Designing a minibinder against a Chitinophaga DUF1795 domain-containing protein

The target is a DUF1795 domain-containing protein from Chitinophaga.

Target sequence: MKHLCLLLTTGLFVLAACQNNTKSPKTEQEAFEQAAKSPGINAGAEKFTVTTPEGWQRLDTALNDVKATFLFAPASRDGFRSNINVVTESMRGASLDEYFEKNVAVMGQYMQNFSAGTKSEKEINGGKVKILEYSHSQNGLDMDVTMAVIPKNGIAYVITVTAPKGQRAKYQQQFEEVVKSFTIS

Starting binder: MEEEDDDDEKKLQKLIELLKEAFEEFNEIMDKNPDPEGKPILHPVIFEILFQEALHIVEEEEEEEEE

Predicted starting complex, target first:
């Protein structure tokens, strides 16, 4: 079975990239200690809800002890599965602007052919949301990505749509529906 | 293409399981190497890399099993 070897190779690649750069990330152990000192971080990372776009497949699971939602577009002939996902991270006391800019700053270090496009900011459901359009490549695939960061109680809920290069517009309506549907119960 | 709908659900479930395993392994590595040089890598960036790698693995396995 080659799954474990490939996963270890992926993990070593990320660590090797960190070692080749003085901007290496802090460990999750330090982030956990920061979260334990910050009121509401893990207690506020509660159940969110988003709607599933019509015709899409939904899978809910747990990543890093919080809910993660995966919404898959109908299968296509090219083998790439366009998707929307919602993942969660403590902002570790950063403001929305600081958290967003830190993410953008590290993407070019780890992503092949990374290209930042439009940065924008919208008010959605009475809250400030920051959005980045970007592109990158991996495993011979070129992808267009739109990322929205929704802050709540020191937690970032990151909603991302990924499509093949040139197809960003194809899924923007569904992406906007999902972002607008985001709520904390 | 009815059979591909069932295969698609199995493929997506396998993808999610691989992603969870990758995150567990990444977290274990980071726990053993706390604060190697400074600023943390944020999970949205790591997620994207690991997700695309897991997707690649699932697609390669499907090709091997179609014999």

The structures and binding effects described here may be plausible, but they are computed, not measured.

What happens when the starting binder, the first reference, changes alanine 22 to leucine, glutamate 48 to arginine, leucine 50 to lysine and glutamate 53 to alanine? In helix 1, Ala22 has no lasting partner. In helix 2, Glu48 rests on target Met111, Leu50 grazes target Thr10 and Glu53 hydrogen-bonds to target Asn139. The design ranks far lower, with no reliable binding pose. New positive charges near nonpolar surface may be responsible, but no single change can be blamed.

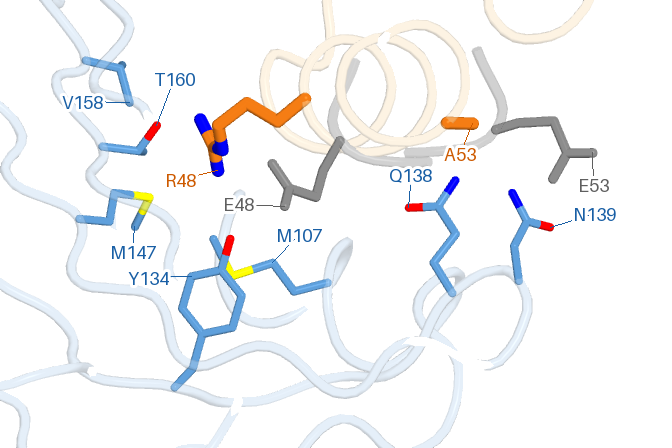
Glutamate 48 to arginine and glutamate 53 to alanine, with old side chains gray, new ones orange and target residues, including Tyr134 and Asn139, blue. Each close-up shows one of several predicted models, with close polar atoms joined by dashes; the description keeps to bonds found in a majority of the models.

How do isoleucine 41 to leucine and isoleucine 49 to phenylalanine fare? Both old residues, in the connecting loop and helix 2 respectively, touch target Tyr110, and Ile49 makes a backbone hydrogen bond to target Gln138. The rank is essentially unchanged, so the reference stays. Leu41 only brushes the target, while Phe49 keeps the bond and meets target Thr10 and Gly11, apparently an even trade.

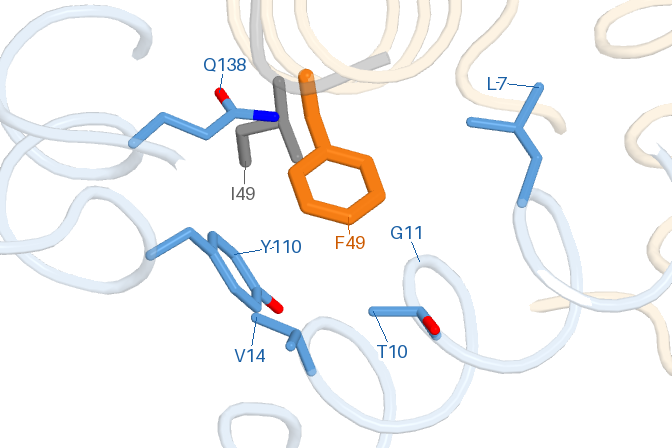
Isoleucine 49 to phenylalanine, with target Thr10, Gly11, Tyr110 and Gln138.

Does glutamate 37 to glycine matter, at a loop position without a consistent partner? It is predicted to be harmless, and is not kept. Gly37 skims target Thr22, and the glutamate seems dispensable.

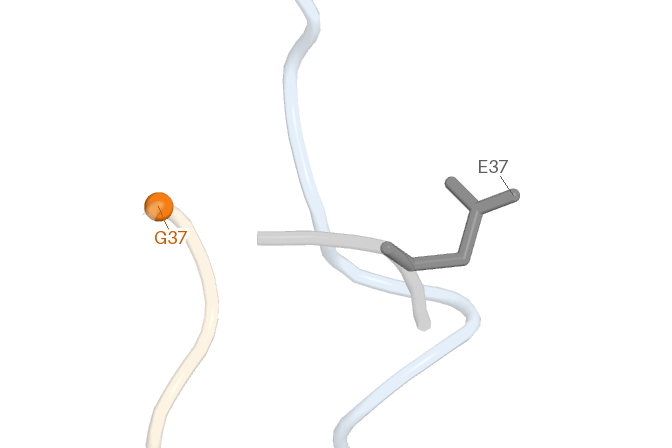
Glutamate 37 to glycine, with the old binder overlaid on the new pose and no target residue close enough to draw.

What about asparagine 27 to glutamine with proline 40 to alanine? Asn27 in helix 1 hydrogen-bonds to target Asn64, and the loop's Pro40 grazes target Arg92. This round ranks level with the reference, which stands. Gln27 loses the bond and Ala40 has no partner, suggesting that neither contact is essential.

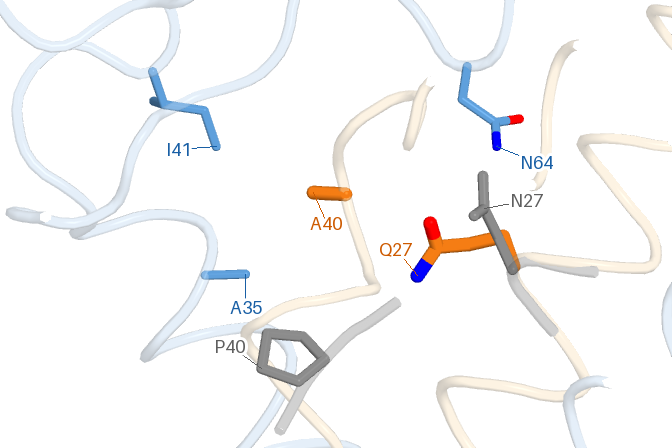
Proline 40 to alanine and asparagine 27 to glutamine, overlaid on the new pose, with target Ala35, Ile41 and Asn64.

What follows from phenylalanine 23 to leucine and phenylalanine 51 to leucine? The first ring touches target Leu63, the second target Phe72 and Asn83. Predicted binding hardly moves, and neither is adopted. Leu23 keeps its partner and Leu51 meets target Phe70 and Asn85, so smaller hydrophobic groups may suffice.

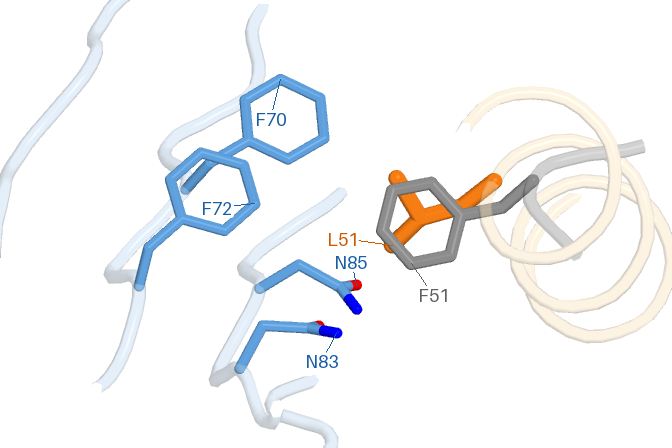
Phenylalanine 51 to leucine, with target Phe70, Phe72, Asn83 and Asn85.

How does the binder respond to aspartate 8 to glutamate, phenylalanine 23 to tyrosine, leucine 42 to phenylalanine and glutamate 48 to histidine? Their old target partners are, in order, Arg81 through a salt bridge, Leu63, Glu89 with Asn103, and Met111. The set is predicted to strengthen binding and becomes the reference. His48 hydrogen-bonds to target His136 and nestles among Met111, Val145 and Thr162. Binder Phe42 meets target Val106, while Tyr23 keeps its partner and Glu8 loses the bridge. Histidine plausibly suits its partly nonpolar pocket better than a charged carboxylate, though its contribution is not isolated.

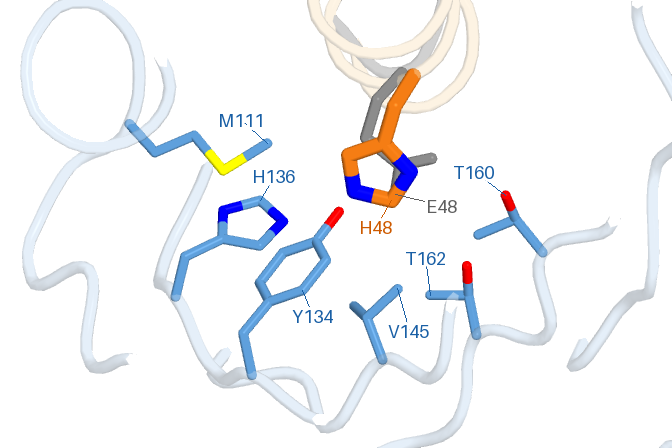
Glutamate 48 to histidine, with target Met111, His136, Val145 and Thr162.

What does phenylalanine 42 to serine do where the loop leans on target Val106? It is predicted to be harmless, though Phe42 stays. Serine touches target Asn103 and Val106, so the ring appears unnecessary here.

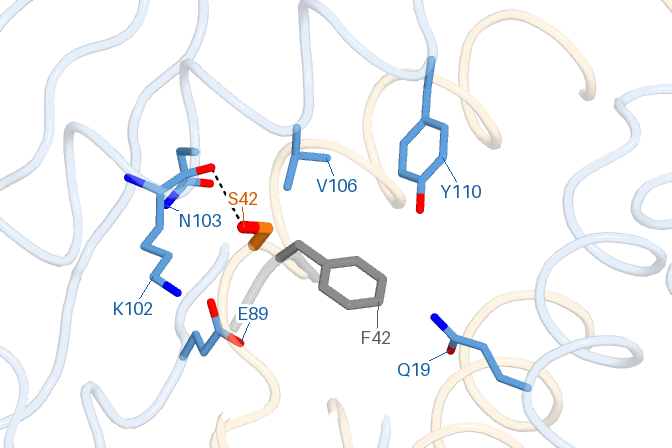
Phenylalanine 42 to serine, with target Asn103, Val106 and Tyr110.

Where does glutamate 25 to alanine rank, at a helix 1 position with no regular partner? It ranks alongside the reference and is set aside. Alanine finds no partner either, which probably explains the indifference.

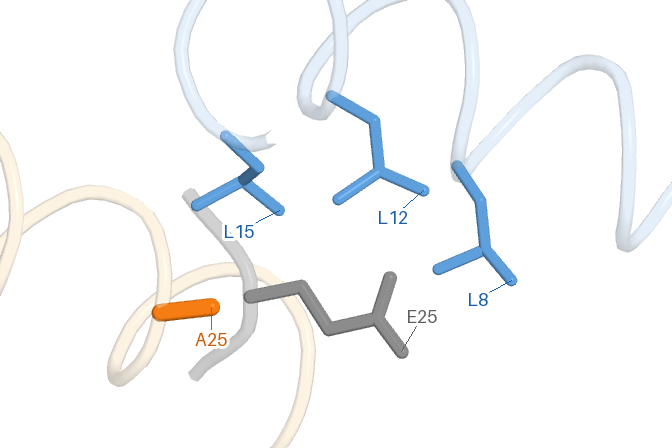
Glutamate 25 to alanine, with target Leu8, Leu12 and Leu15.

What comes of glutamate 9 to threonine and glutamate 24 to leucine? These helix 1 glutamates lightly touch target Gln57 and Asn64, respectively. The pair is predicted to be neutral and is dropped. Thr9 hydrogen-bonds to target Gln57 and Leu24 lacks a partner. Losses elsewhere, including a bond from binder His43 to target Glu89, may offset the gain.

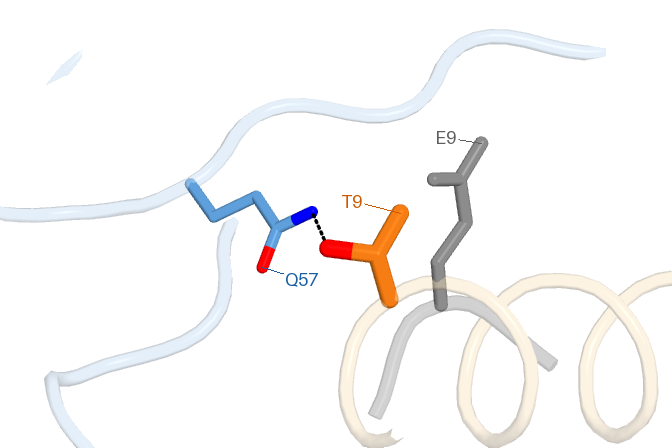
Glutamate 9 to threonine, with target Gln57.

How does histidine 43 to arginine fare, where the start of helix 2 touches and hydrogen-bonds to target Glu89? It ranks higher and is carried forward. Arg43 keeps the backbone bond and also reaches target Ile41, despite the like charge of target Arg92 nearby. The pose shifts, and helix 1 gains contacts with target Leu7, Ala62 and Leu63 as helix 2 sheds some of its own. Either the longer reach or the repositioning could explain the result.

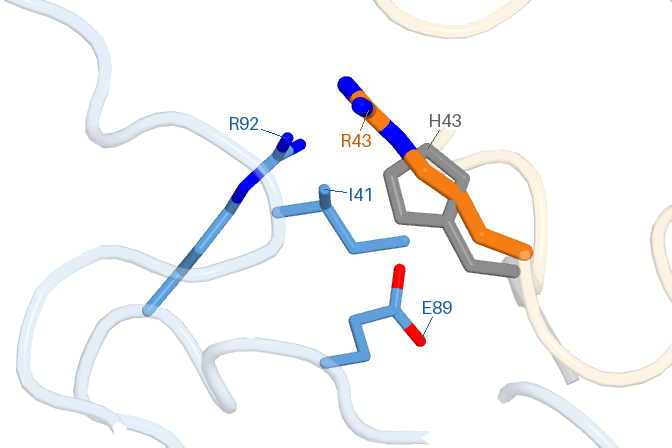
Histidine 43 to arginine, with target Ile41, Glu89 and Arg92.

What is the effect of leucine 15 to alanine with glycine 38 to methionine? Leu15 in helix 1 lies against target Phe72, while the loop's Gly38 has no partner. The pair is predicted to be helpful and joins the reference. Ala15 loses its contact and Met38 merely grazes target Thr22, so their own contacts do not explain this. Binder Glu9 and Gln13 now reach target Leu59, a possible indirect benefit.

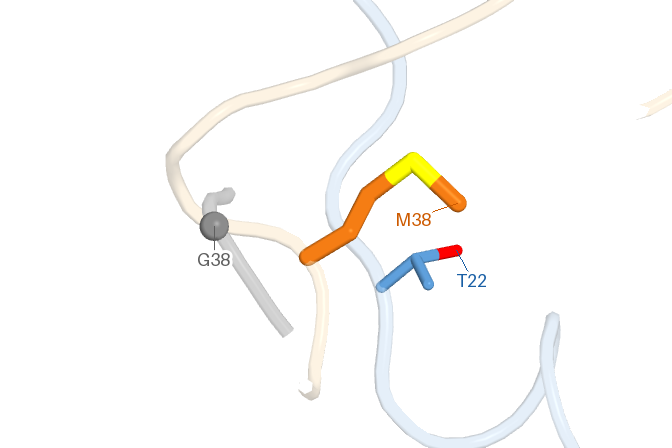
Glycine 38 to methionine, with target Thr22.

Do lysine 39 to arginine and phenylalanine 51 to leucine alter the ranking? The loop's Lys39 has no stable contact, and Phe51 touches target Phe70, Phe72 and Asn83. The rank holds, as does the reference. Arg39 remains unpartnered, and Leu51 still meets both target rings, perhaps preserving enough packing.

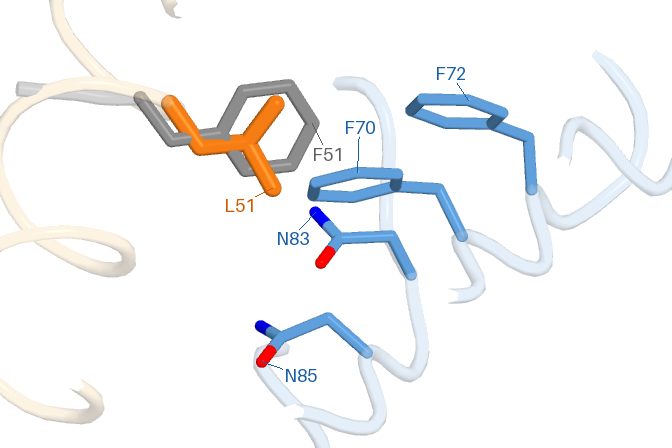
Phenylalanine 51 to leucine, beside target Phe70, Phe72 and Asn83.

What results from glutamate 24 to phenylalanine, phenylalanine 47 to lysine, glutamine 52 to alanine and glutamate 61 to lysine? Glu24 hydrogen-bonds to the backbone of target Asn64, and Phe47 sits among target Leu63, Phe70, Asn85 and Val87. Gln52 touches target Gln138 and Met143, and Glu61 target His3. The set is predicted to weaken binding greatly and is discarded. No dependable pose emerges. Putting a charge in Phe47's largely hydrophobic site is a likely cause, although the other changes may contribute.

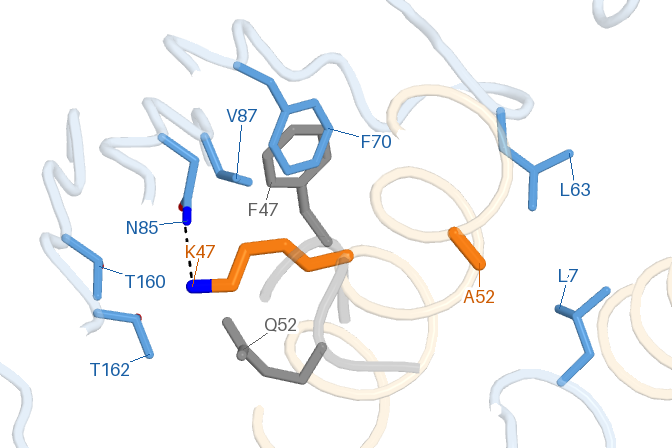
Phenylalanine 47 to lysine and glutamine 52 to alanine, with target Leu63, Phe70, Asn85 and Val87.

What does phenylalanine 51 to leucine do alone, starting from contacts with target Phe70, Phe72 and Asn83? It is predicted to be harmless, but is not retained. Leucine settles against target Phe70 and Asn85, while binder Leu55 picks up target Phe72, possibly compensating.

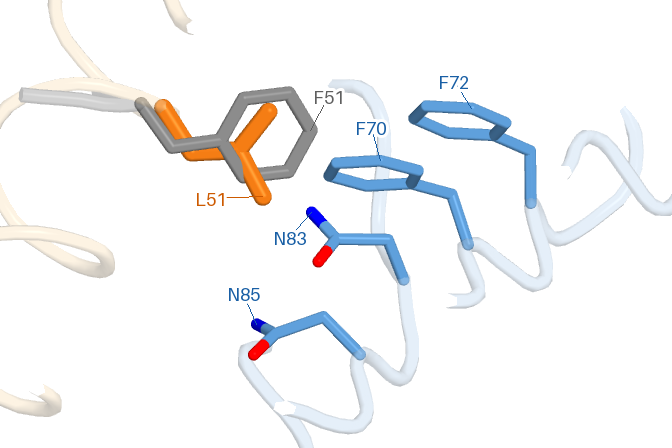
Phenylalanine 51 to leucine, near target Phe70, Phe72 and Asn85.

How about glutamate 8 to lysine, arginine 43 to asparagine, isoleucine 46 to phenylalanine and glutamate 53 to proline? Glu8 brushes target Arg81, Arg43 touches target Ile41 and Glu89, and Ile46 meets target Val14 and Tyr110. Glu53 lies against target Leu7 and Thr10 and hydrogen-bonds to Gln138 and Asn139. This round ranks far lower and leaves the reference in place. Without a trustworthy pose the cause is uncertain, but proline could both distort helix 2 and remove hydrogen bonds.

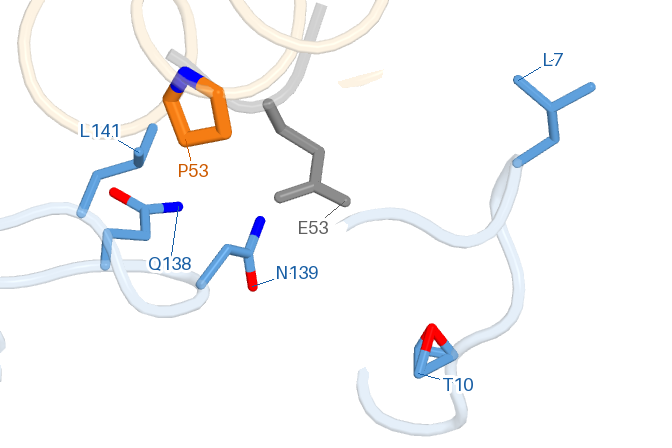
Glutamate 53 to proline, with target Leu7, Thr10, Gln138 and Asn139.

Does phenylalanine 26 to tyrosine matter where helix 1 meets target Leu15? Predicted binding is similar, and Phe26 remains. Tyrosine keeps that contact, so its hydroxyl seems to add little.

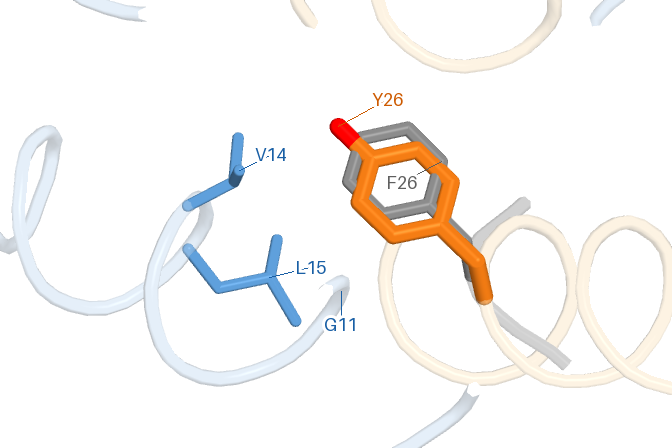
Phenylalanine 26 to tyrosine, with target Gly11, Val14 and Leu15.

What does isoleucine 41 to leucine do alone, now that this loop residue touches target Cys18? It is predicted to strengthen binding and is kept. Leu41 fits among target Met91, Arg92, Tyr99 and Lys102 and makes a backbone hydrogen bond to Asn103, while binder Pro40 gains one to target Arg92. Branching farther from the backbone may let the loop seat more closely. The same change brings no gain in round two, so its value probably depends on the surrounding sequence, or is masked there by Phe49.

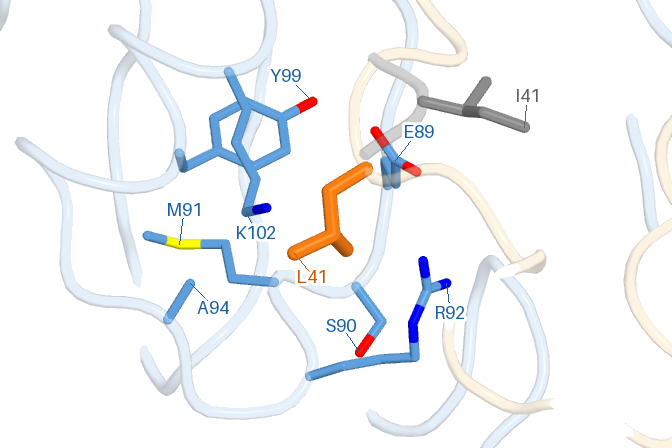
Isoleucine 41 to leucine, with target Met91, Arg92, Tyr99 and Lys102.

This design is the best overall, ranking far higher than the start with a confidently predicted interface: MEEEDDDEEKKLQKAIELLKEAYEEFNEIMDKNPDPEMKPLFRPVIFHILFQEALHIVEEEEEEEEE

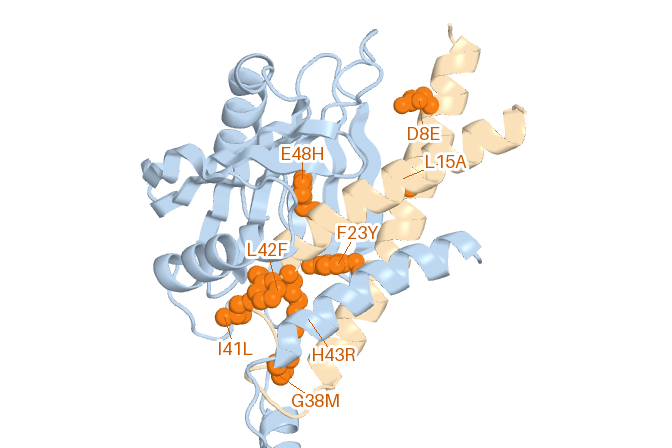
The final complex, with the target pale blue, the binder pale orange and side chains that differ from the start as orange spheres.

The predictions favor a largely hydrophobic face on binder helix 2. Pro44, Val45, Ile46 and Ile49 cover a target surface including Val87, Met107 and Tyr110. Phe47 and Phe51, joined by Ile16 and Leu19 of helix 1, surround target Phe70, and position 51 accepts leucine too. The higher-ranking designs place histidine at 48 to bond with target His136, arginine at 43 beside target Glu89, and leucine at 41 against target Met91 and Tyr99. They also carry Glu8, Ala15, Tyr23 and Met38, whose separate contributions are unknown.

Binder positions 25, 26, 37 and 42 tolerate the substitutions tried. The predictions argue against lysine at 47, arginine at 48 and proline in the middle of helix 2, with the caution that each appears only alongside other changes.